# Recognition of an Arginine-Rich Site on an Archaeal DUF4443 Protein

A surface crowded with arginine and lysine poses an awkward chemical problem. Its positive charges invite carboxylates, yet each ion pair must repay the cost of stripping water from both partners, and the same long side chains also offer surfaces for nonpolar contact. The target here, a DUF4443 domain-containing protein from Archaea, presented such a site to an 88-residue minibinder.

Target sequence: MNTESQTTDCLNTHLEPSYFCPFIGSMFQGPMGNLSIDVRRGMVRRFTDAHILYIMYLCSDGKVSRQALADITGIGEGAVRTILKYLRGMGFADAQKRGIYLTPKGKELVDGTGIEIPEEQPSGLLDCKAEFVLLAHGKGYLMDSDIKYRDGAIMMGASVCMPFRMDGGKVTVPYYDAVQLEYPDLSELAERIGMKDGDAGMLCGAASIQVASSAAFGGMLKLLG

Starting binder sequence: MKLYLSGTKFFDEEAGEPRHDFKVVDGDGNTLSDEKILDLLEEMGLSEEEAEKASDNFFDELDEIAQEIHEKYPEEDFVLVPVTLKPN

Backbone model:
């Protein structure tokens, strides 16, 4: 079995969070839920589809070492190697002097997500050891009152996931629209990170920054897929 | 230098089955990073692009070896299984 040539039937994988679909690269601008690599039975699989998107983003603005990718995501060099092999085989990534970068094809795909890791990151907003926020510019229209965003983040190990969007200068949290909660700290965060009307946000809390950041990508993958 | 595949068994509670976690080690059991493998391939005279491809092939072979051992001996650790780093 070739790890680069996977079937479209992802239900045959051993574990739901650790699979890939080999045609996902060509379908990336549509539903993104099939970013997976089928691993051979009995071997350790230490990454998810969210990690694939995270790695693509990390490589989208300049070259990144394999070690840095492993350290930032927390999935280990073996998992990074597997992901990079897949991305190179699909023509989305390449390497030069041990720096991994996206090809123009891969960069166009990531740019289409509108994802940005804001320079300023929150602390103390959630009662968690680590917090992380992602933006998806222009993607707020995709966000509804579905629990799938929280599910995507919780499956990655998040303790808290707060999807939010900017509409008419106001930050709203779709799940809690019917609950009388005040979000002055979230609104302040949105201004600091440059969130604009039409943007989606994903704020996650976890026990570590590696988990919080990966979980934010997990939630965002549910939005974009 | 001589390289080996080392595998440690564990029970994957989520999958409900035994699995192996494997790594590449030297004769003293020290884990070799992916960067070290690329260093070794370039020291053999490979270009950067050739080393990347050879490294991919090397780890593909390791995956096949580890899978075969896992299928035959799922309940046993395996250590210091000799493997060869090839330039192509």
């Amino acid at each position: 079995m070739n790890t680069e040539s996977q079937t479209t039937d992802c239900l045959n994988t051993h574990l739901e969070p650790s699979y890939f679909c080999p045609f996902i690269g060509s379908m990336f601008q549509g539903p993104m839920g099939n970013l997976s690599i089928d691993v051979r039975r009995g071997m350790v699989r230490r990454f998810t589809d969210a990690h694939i998107l995270y790695i693509m983003y990390l490589c989208s603005d300049g070259k990144v070492s394999r070690q840095a990718l492993a350290d930032i995501t927390g999935i280990g060099e073996g998992a990074v190697r597997t992901i990079l092999k897949y991305l190179r085989g699909m023509g989305f990534a390449d390497a030069q002097k041990r720096g991994i970068y996206l090809t123009p094809k891969g960069k166009e795909l990531v740019d289409g997500t509108g994802i940005e890791i804001p320079e300023e990151q929150p602390s103390g907003l959630l009662d968690c050891k680590a917090e992380f926020v992602l933006l998806a510019h222009g993607k707020g229209y995709l966000m509804d009152s579905d629990i799938k965003y929280r599910d995507g983040a919780i499956m990655m190990g998040a303790s808290v996931c707060m999807p939010f969007r900017m509409d008419g200068g106001k930050v709203t949290v779709p799940y809690y629209d019917a609950v009388q909660l005040e979000y002055p700290d979230l609104s302040e965060l949105a201004e600091r990170i440059g969130m604009k009307d039409g943007d989606a946000g994903m704020l996650c809390g976890a026990a570590s920054i590696q988990v919080a950041s990966s979980a934010a990508f997990g939630g965002m993958l549910k939005l974009l897929g | 230098m001589k390289l080996y595949l080392s595998g440690t068994k564990f029970f994957d509670e989520e999958a409900g089955e035994p699995r192996h976690d494997f790594k590449v080690v030297d004769g003293d059991g020290n884990t070799l990073s992916d960067e070290k493998i690329l260093d070794l391939l370039e020291e053999m005279g490979l270009s950067e692009e050739e080393a990347e491809k050879a490294s991919d092939n090397f780890f593909d072979e390791l995956d096949e070896i580890a899978q075969e051992i896992h299928e035959k001996y799922p309940e046993e650790d395996f250590v210091l299984v000799p493997v060869t780093l090839k330039p192509n």

The site comprised a target loop from Arg40 to Arg46, containing the nonpolar Met43 and Val44; helices bearing Arg66, Glu77, Arg81, Lys85 and Arg88; and a segment from Ala95 to Arg98. The binder faced it with two helices and its first two strands.

All structures and changes in binding described here were computed, not measured. Each mutant was made from, and compared with, the best design up to that point, called the parent.

## 1. Asp39→Glu, Glu42→Arg, Asp60→Glu

This triple mutant was predicted to bind the target worse than the starting design, which remained the parent. Binder Asp39 and Glu42, in helix 1, had formed salt bridges with target Arg98, and binder Asp60, in helix 2, with target Lys85. The mutant could not be placed reliably. Repulsion between the new arginine and target Arg98 was a plausible cause, but it was not tested alone.

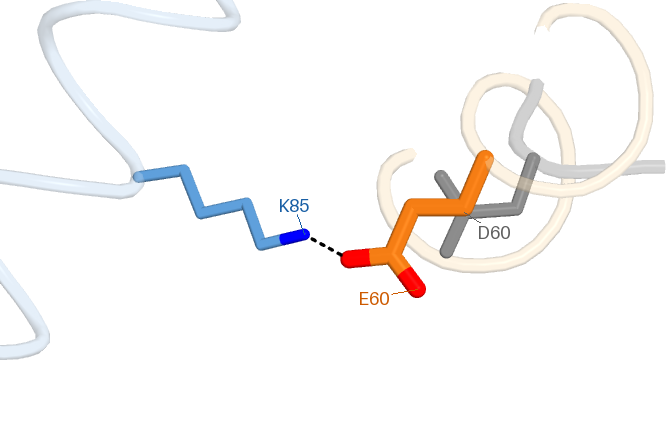
Binder Asp60→Glu beside target Lys85, with the old side chain in gray, the new one in orange and the target in blue. Each close-up shows one of several predicted models, with close polar atoms joined by dashes; a bond that most other predictions lack is treated as absent in the text.

## 2. Ser55→Phe

With Ser55→Phe, predicted binding improved over the parent. The serine, in binder helix 2, had made no lasting contact, whereas the phenyl ring lay against target Arg81. An aromatic face can cover an arginine side chain without burying another charge, which probably outweighed the lost packing between binder Glu35 and target Arg98. This mutant became the parent.

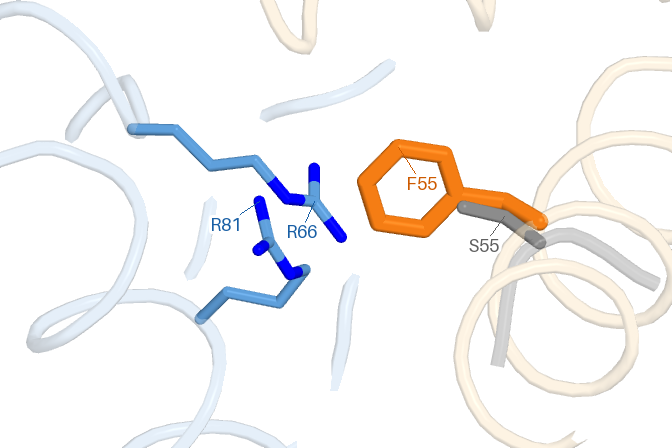
Binder Ser55→Phe with target Arg66 and Arg81.

## 3. Phe10→Glu, Phe22→Asn, Asp34→Glu

Applied to the parent, these mutations strongly disfavored predicted binding, and no dependable complex emerged. On the binder's strands, Phe10 had grazed target Val44 and Phe22 had rested on target Met43. In helix 1, binder Asp34 had paired with target Arg81. Polar side chains presumably suited the nonpolar patch poorly, although the change at position 34 could also have contributed.

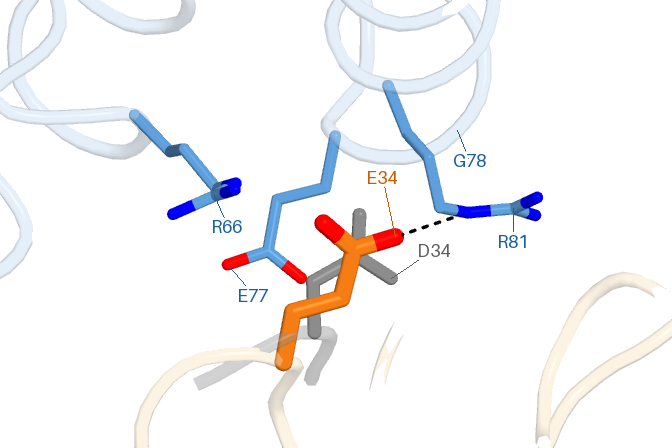
Binder Asp34→Glu with target Arg66, Glu77, Gly78 and Arg81.

## 4. Asp12→Leu, Leu38→Phe, Asp60→Phe

Predicted affinity for this mutant fell sharply. Binder Asp12 had lightly touched target Arg46, binder Leu38 had leaned on target Arg98, and binder Asp60 had paired with target Lys85. The mutations removed carboxylates near cations and added bulk. Either might have been costly, but the modelled arrangement was too uncertain to say.

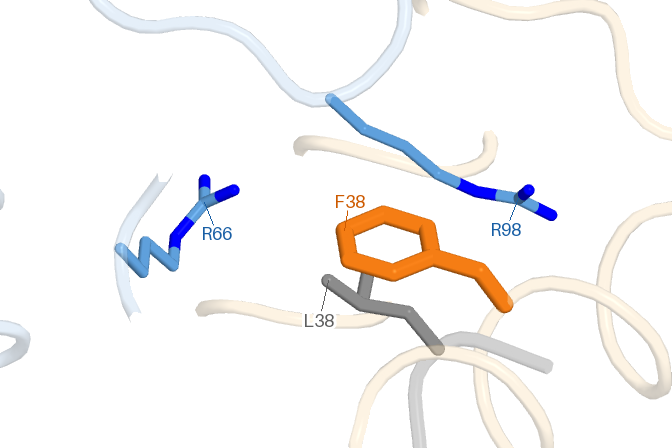
Binder Leu38→Phe with target Arg66 and Arg98.

## 5. Phe55→Glu

The Phe55→Glu mutant was computed to bind the target less well. The glutamate exchanged the ring's contact with target Arg81 for a salt bridge to target Arg66, and the binder shifted. Binder Asp34 also took up target Arg66, while binder Glu52 lost its bridges to target Arg66 and Arg88. The added charge appeared to redistribute ion pairs while sacrificing useful packing.

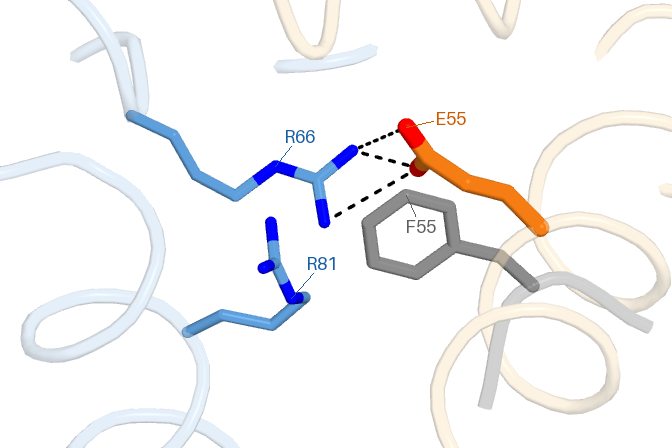
Binder Phe55→Glu with target Arg66 and Arg81.

## 6. Phe59→Leu

With Phe59→Leu, predicted binding deteriorated greatly relative to the parent. Binder Phe59, one helical turn from Phe55, had also lain against target Arg81, and the leucine mutant had no well-defined position on the target. Since leucine is also hydrophobic, the ring's size or flat face seemed to matter.

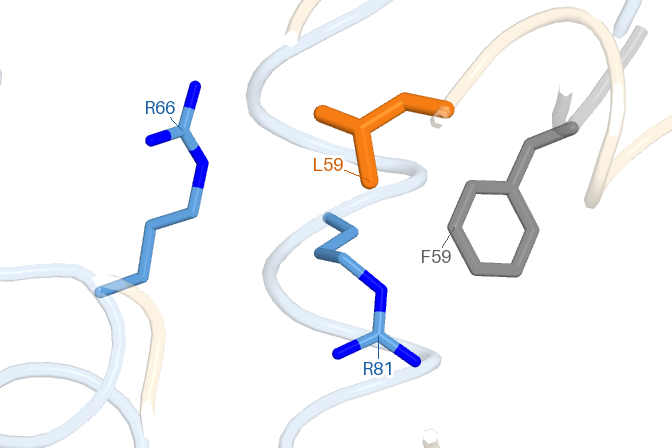
Binder Phe59→Leu with target Arg66 and Arg81.

## 7. Phe10→Asp, Ser33→Arg, Asp39→Trp

Introduced into the parent, this set disfavored modelled binding. Arg33, in a binder loop, reached target Gln67 and formed a salt bridge with target Glu77, but binder Asp10 made no persistent contact. Binder Trp39 lay against target Arg98 in place of an ion pair, and binder Glu35 and Leu38 lost their hold on that arginine. The combined losses evidently outweighed the new bridge.

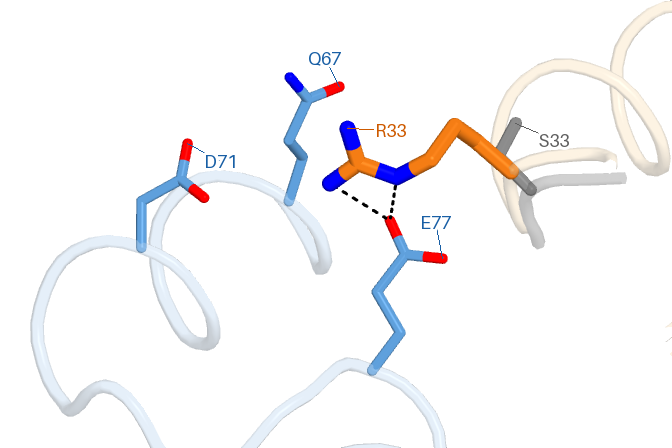
Binder Ser33→Arg with target Gln67, Asp71 and Glu77.

## 8. Glu48→Asp

Predicted affinity for the Glu48→Asp mutant rose. At this position in binder helix 2, both acids touched target Lys97 and hydrogen-bonded to its backbone, so the contacts did not explain the gain. The shorter side chain may have had less freedom to lose on binding. Asp48 joined Phe55 in the new parent.

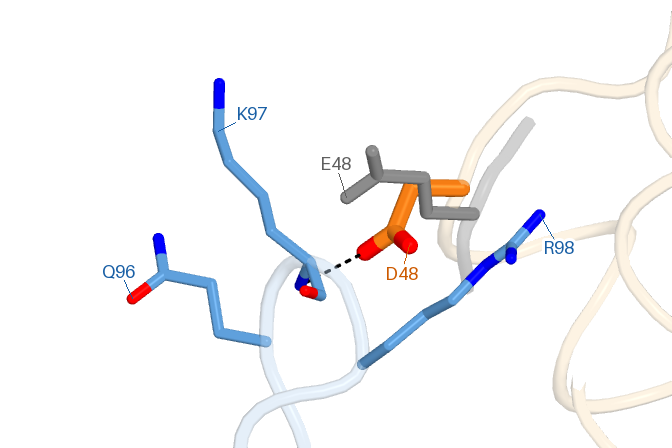
Binder Glu48→Asp with target Gln96, Lys97 and Arg98.

## 9. Asp34→Leu

The Asp34→Leu mutant was predicted to bind far worse. Binder Asp34 had paired with target Arg81 while sitting near the like charge of target Glu77. Leucine removed that apparent conflict and kept the backbone hydrogen bond to the glutamate, but gave up the salt bridge. That bridge seemed the more important feature, even though binder Asp63 now paired with target Arg81. A backbone hydrogen bond from binder Leu38 to target Arg98 also disappeared.

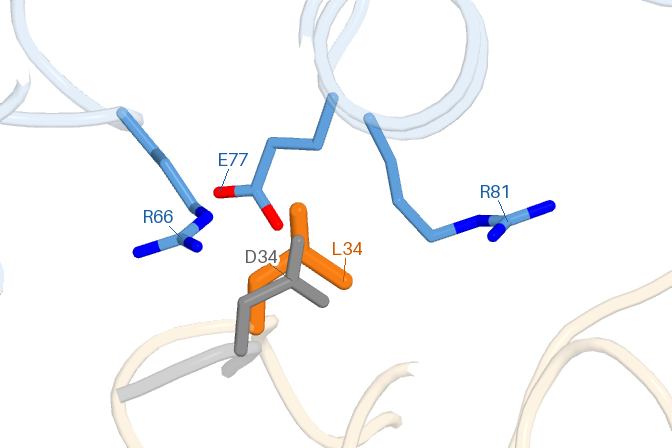
Binder Asp34→Leu with target Arg66, Glu77 and Arg81.

## 10. Asp34→Glu

With Asp34→Glu alone, computed binding weakened relative to the parent. The glutamate retained the salt bridge to target Arg81 and the contacts with target Glu77, so no lost interaction accounted for the decline. Together with the larger penalty for leucine, this suggested that the position needed negative charge and also preferred the shorter reach of aspartate.

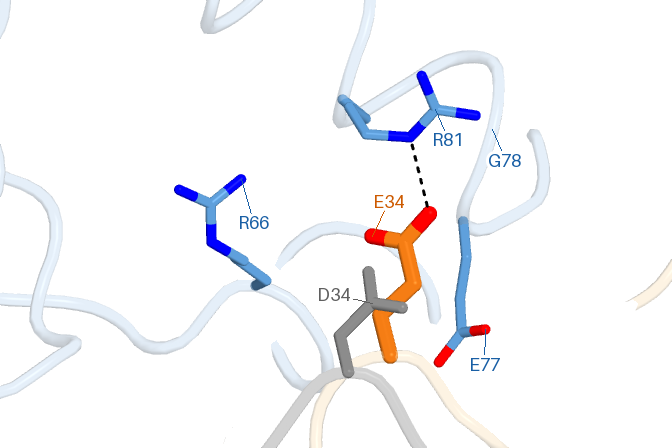
Binder Asp34→Glu among target Arg66, Glu77, Gly78 and Arg81.

## 11. Glu35→Asp, Glu52→Gln, Leu80→Gln

Applied to the parent, these mutations favored predicted binding. In binder helix 1, Asp35 gave up a salt bridge with target Arg98 and kept only glancing contacts. In helix 2, Gln52 replaced bridges to target Arg66 and Arg88 with a hydrogen bond to the former and packing against the latter. Binder position 80, in strand 3, had no steady contact before or after.

Elsewhere, binder Glu14 gained a salt bridge to target Arg46, and binder Arg19 hydrogen-bonded to the backbone of target Gly42, which lost its packing with binder His70. No single mutation could be credited, but some ion pairs were apparently dispensable. All three mutations passed into the new parent.

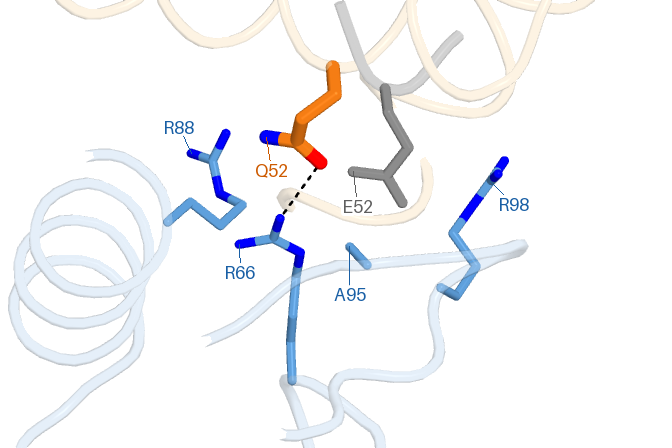
Binder Glu52→Gln with target Arg66, Arg88, Ala95 and Arg98.

## 12. Asp48→Tyr

Predicted affinity for the Asp48→Tyr mutant went down. The ring spread across target Ala95, Gln96 and Lys97 but lacked the hydrogen bond to the lysine's backbone. Target Arg98 also lost its packing with binder Leu38 and its bridge to binder Asp39. Broader contact seemed a poor exchange for a small, well-placed hydrogen-bond acceptor.

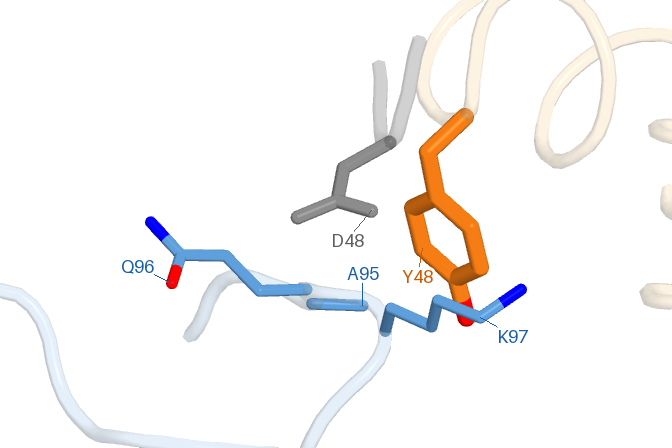
Binder Asp48→Tyr with target Ala95, Gln96 and Lys97.

## 13. Asp12→Tyr, Phe22→Tyr, Phe55→Asp

This mutant was predicted to bind much worse, and its placement was unresolved. In the parent, binder Asp12 had paired with target Arg46, binder Phe22 had covered target Met43, and binder Phe55 had touched target Arg66 and Arg81. The result agreed with the earlier penalty for an acid at position 55, although either tyrosine could have added to it.

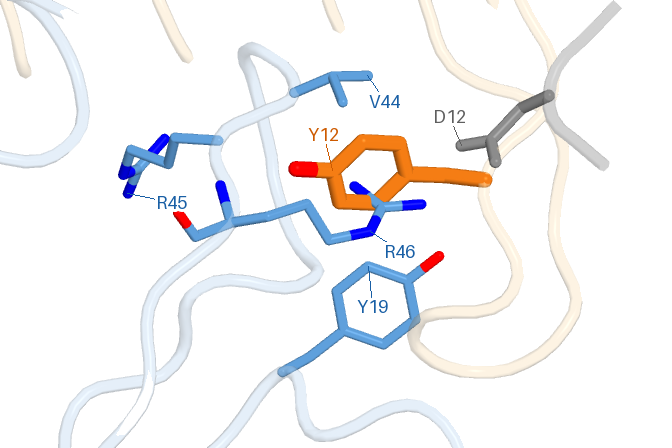
Binder Asp12→Tyr, with the mutant superimposed on the parent's pose, near target Tyr19, Val44, Arg45 and Arg46.

## 14. Asp35→Glu, Phe55→Leu, Phe59→Glu

With these mutations, computed binding deteriorated severely, leaving no credible binding geometry. Binder Asp35 had only brushed the target, but the binder's Phe55 and Phe59 had together covered target Met43, Arg66 and Arg81. Removing both rings was the likeliest cause, given the single mutants at those positions, though the individual effects were not separated here.

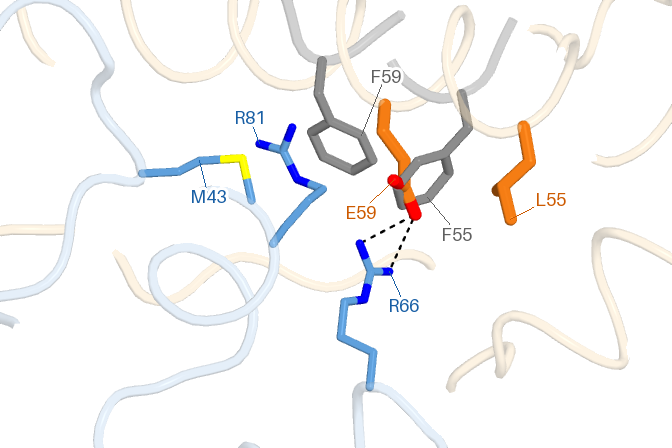
Binder Phe59→Glu and Phe55→Leu with target Met43, Arg66 and Arg81.

## 15. Phe10→Tyr, Ala15→Thr, Lys23→Ser

Made in the parent, this combination strongly disfavored predicted binding. Binder Phe10 had rested on target Val44, whereas the tyrosine lay against target Arg46 in a shifted complex. Binder Asp12 and Glu14 lost their salt bridges to that arginine, and binder Thr15 and Ser23 made no stable contact. The tyrosine may have displaced the acids, but indirect effects of the other mutations remained possible.

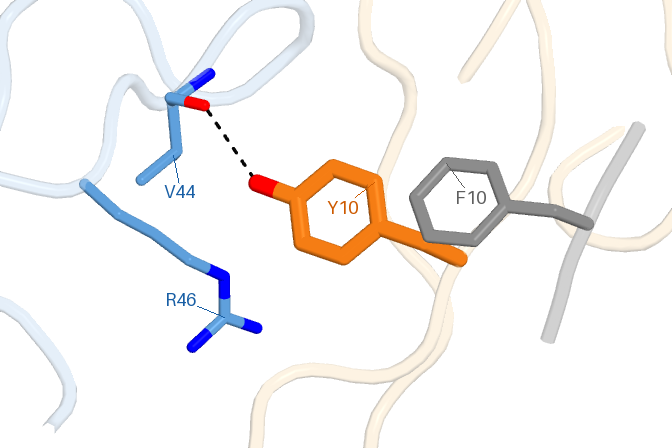
Binder Phe10→Tyr with target Val44 and Arg46.

## 16. Glu42→Met

Predicted affinity for the Glu42→Met mutant dropped steeply. Binder Glu42 had formed a salt bridge from helix 1 to target Arg98, and methionine found no steady partner. Binder Leu62 and Asp63 also lost contacts with target Met43, suggesting that this ion pair helped to seat the wider interface.

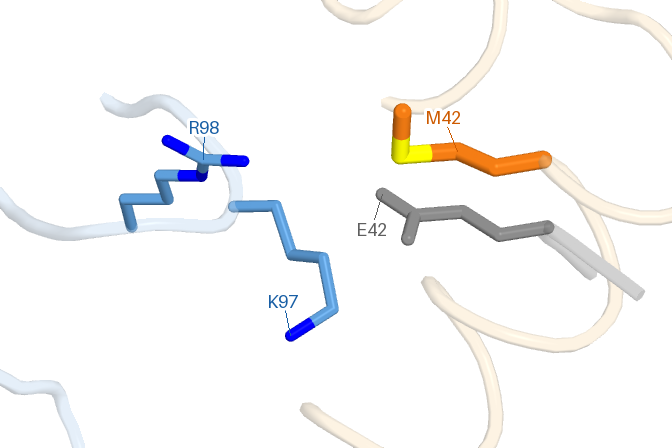
Binder Glu42→Met with target Lys97 and Arg98.

## 17. Ser33→Asn, Asp35→Ser, Leu38→Ile

This mutant was expected to bind the target far worse, and no trustworthy complex was obtained. Binder Ser33 and Asp35 had made only marginal contacts, while binder Leu38 had nestled against target Arg66 and Arg98. A β-branched isoleucine may have fitted this helical position poorly, or the polar substitutions may have disturbed the start of helix 1. The parent was retained.

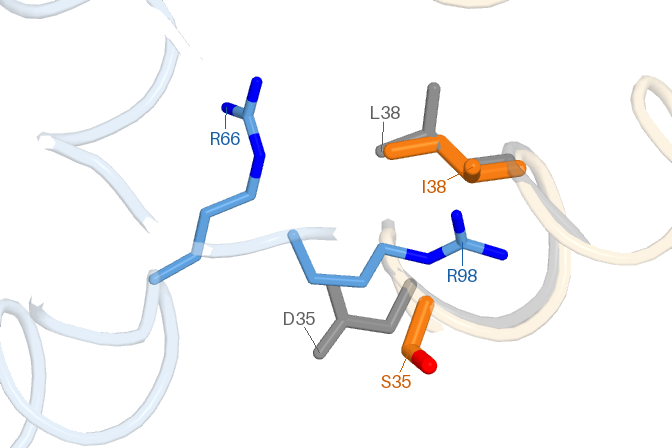
Binder Leu38→Ile and Asp35→Ser, with the mutant superimposed on the parent's pose, near target Arg66 and Arg98.

## The final design and the preferences of the site

The best design was mutant 11, carrying Glu35→Asp, Glu48→Asp, Glu52→Gln, Ser55→Phe and Leu80→Gln. It was predicted to bind far better than the starting design, and its interface was modelled with confidence.

Final binder sequence: MKLYLSGTKFFDEEAGEPRHDFKVVDGDGNTLSDDKILDLLEEMGLSDEEAQKAFDNFFDELDEIAQEIHEKYPEEDFVQVPVTLKPN

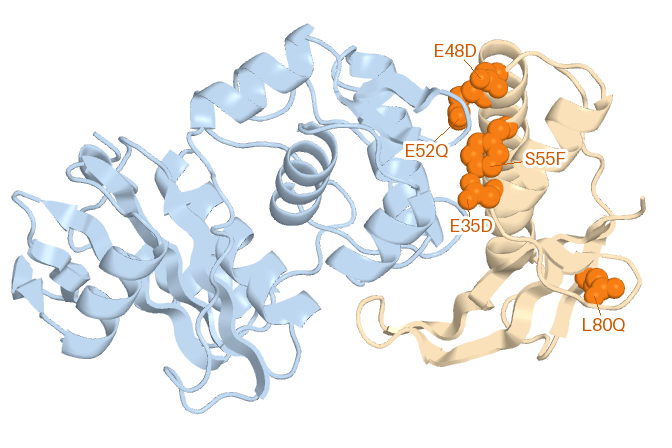
The whole final complex, with the target in pale blue, the binder in pale orange and the side chains that differ from the start as orange spheres.

The predictions favored an aromatic center surrounded by well-placed acids. Phenylalanines at binder positions 55 and 59 covered target Arg66, Arg81 and Met43. Around them, single mutants supported aspartate at 34 for target Arg81, glutamate at 42 for target Arg98, and aspartate at 48 for the backbone of target Lys97.

Evidence elsewhere came only from combined mutations. It was consistent with keeping binder Phe10 and Phe22 against target Val44 and Met43, binder Leu38 against target Arg66 and Arg98, and a neutral glutamine at binder position 52. It likewise supported acids at binder positions 12, 39 and 60, facing target Arg46, Arg98 and Lys85 respectively.

The predictions disfavored trading the central rings for acids or leucine, replacing the key carboxylates with uncharged side chains, and using longer residues at binder positions 34 and 48. Despite the site's positive charge, they favored an acid only where its position and reach suited its partner.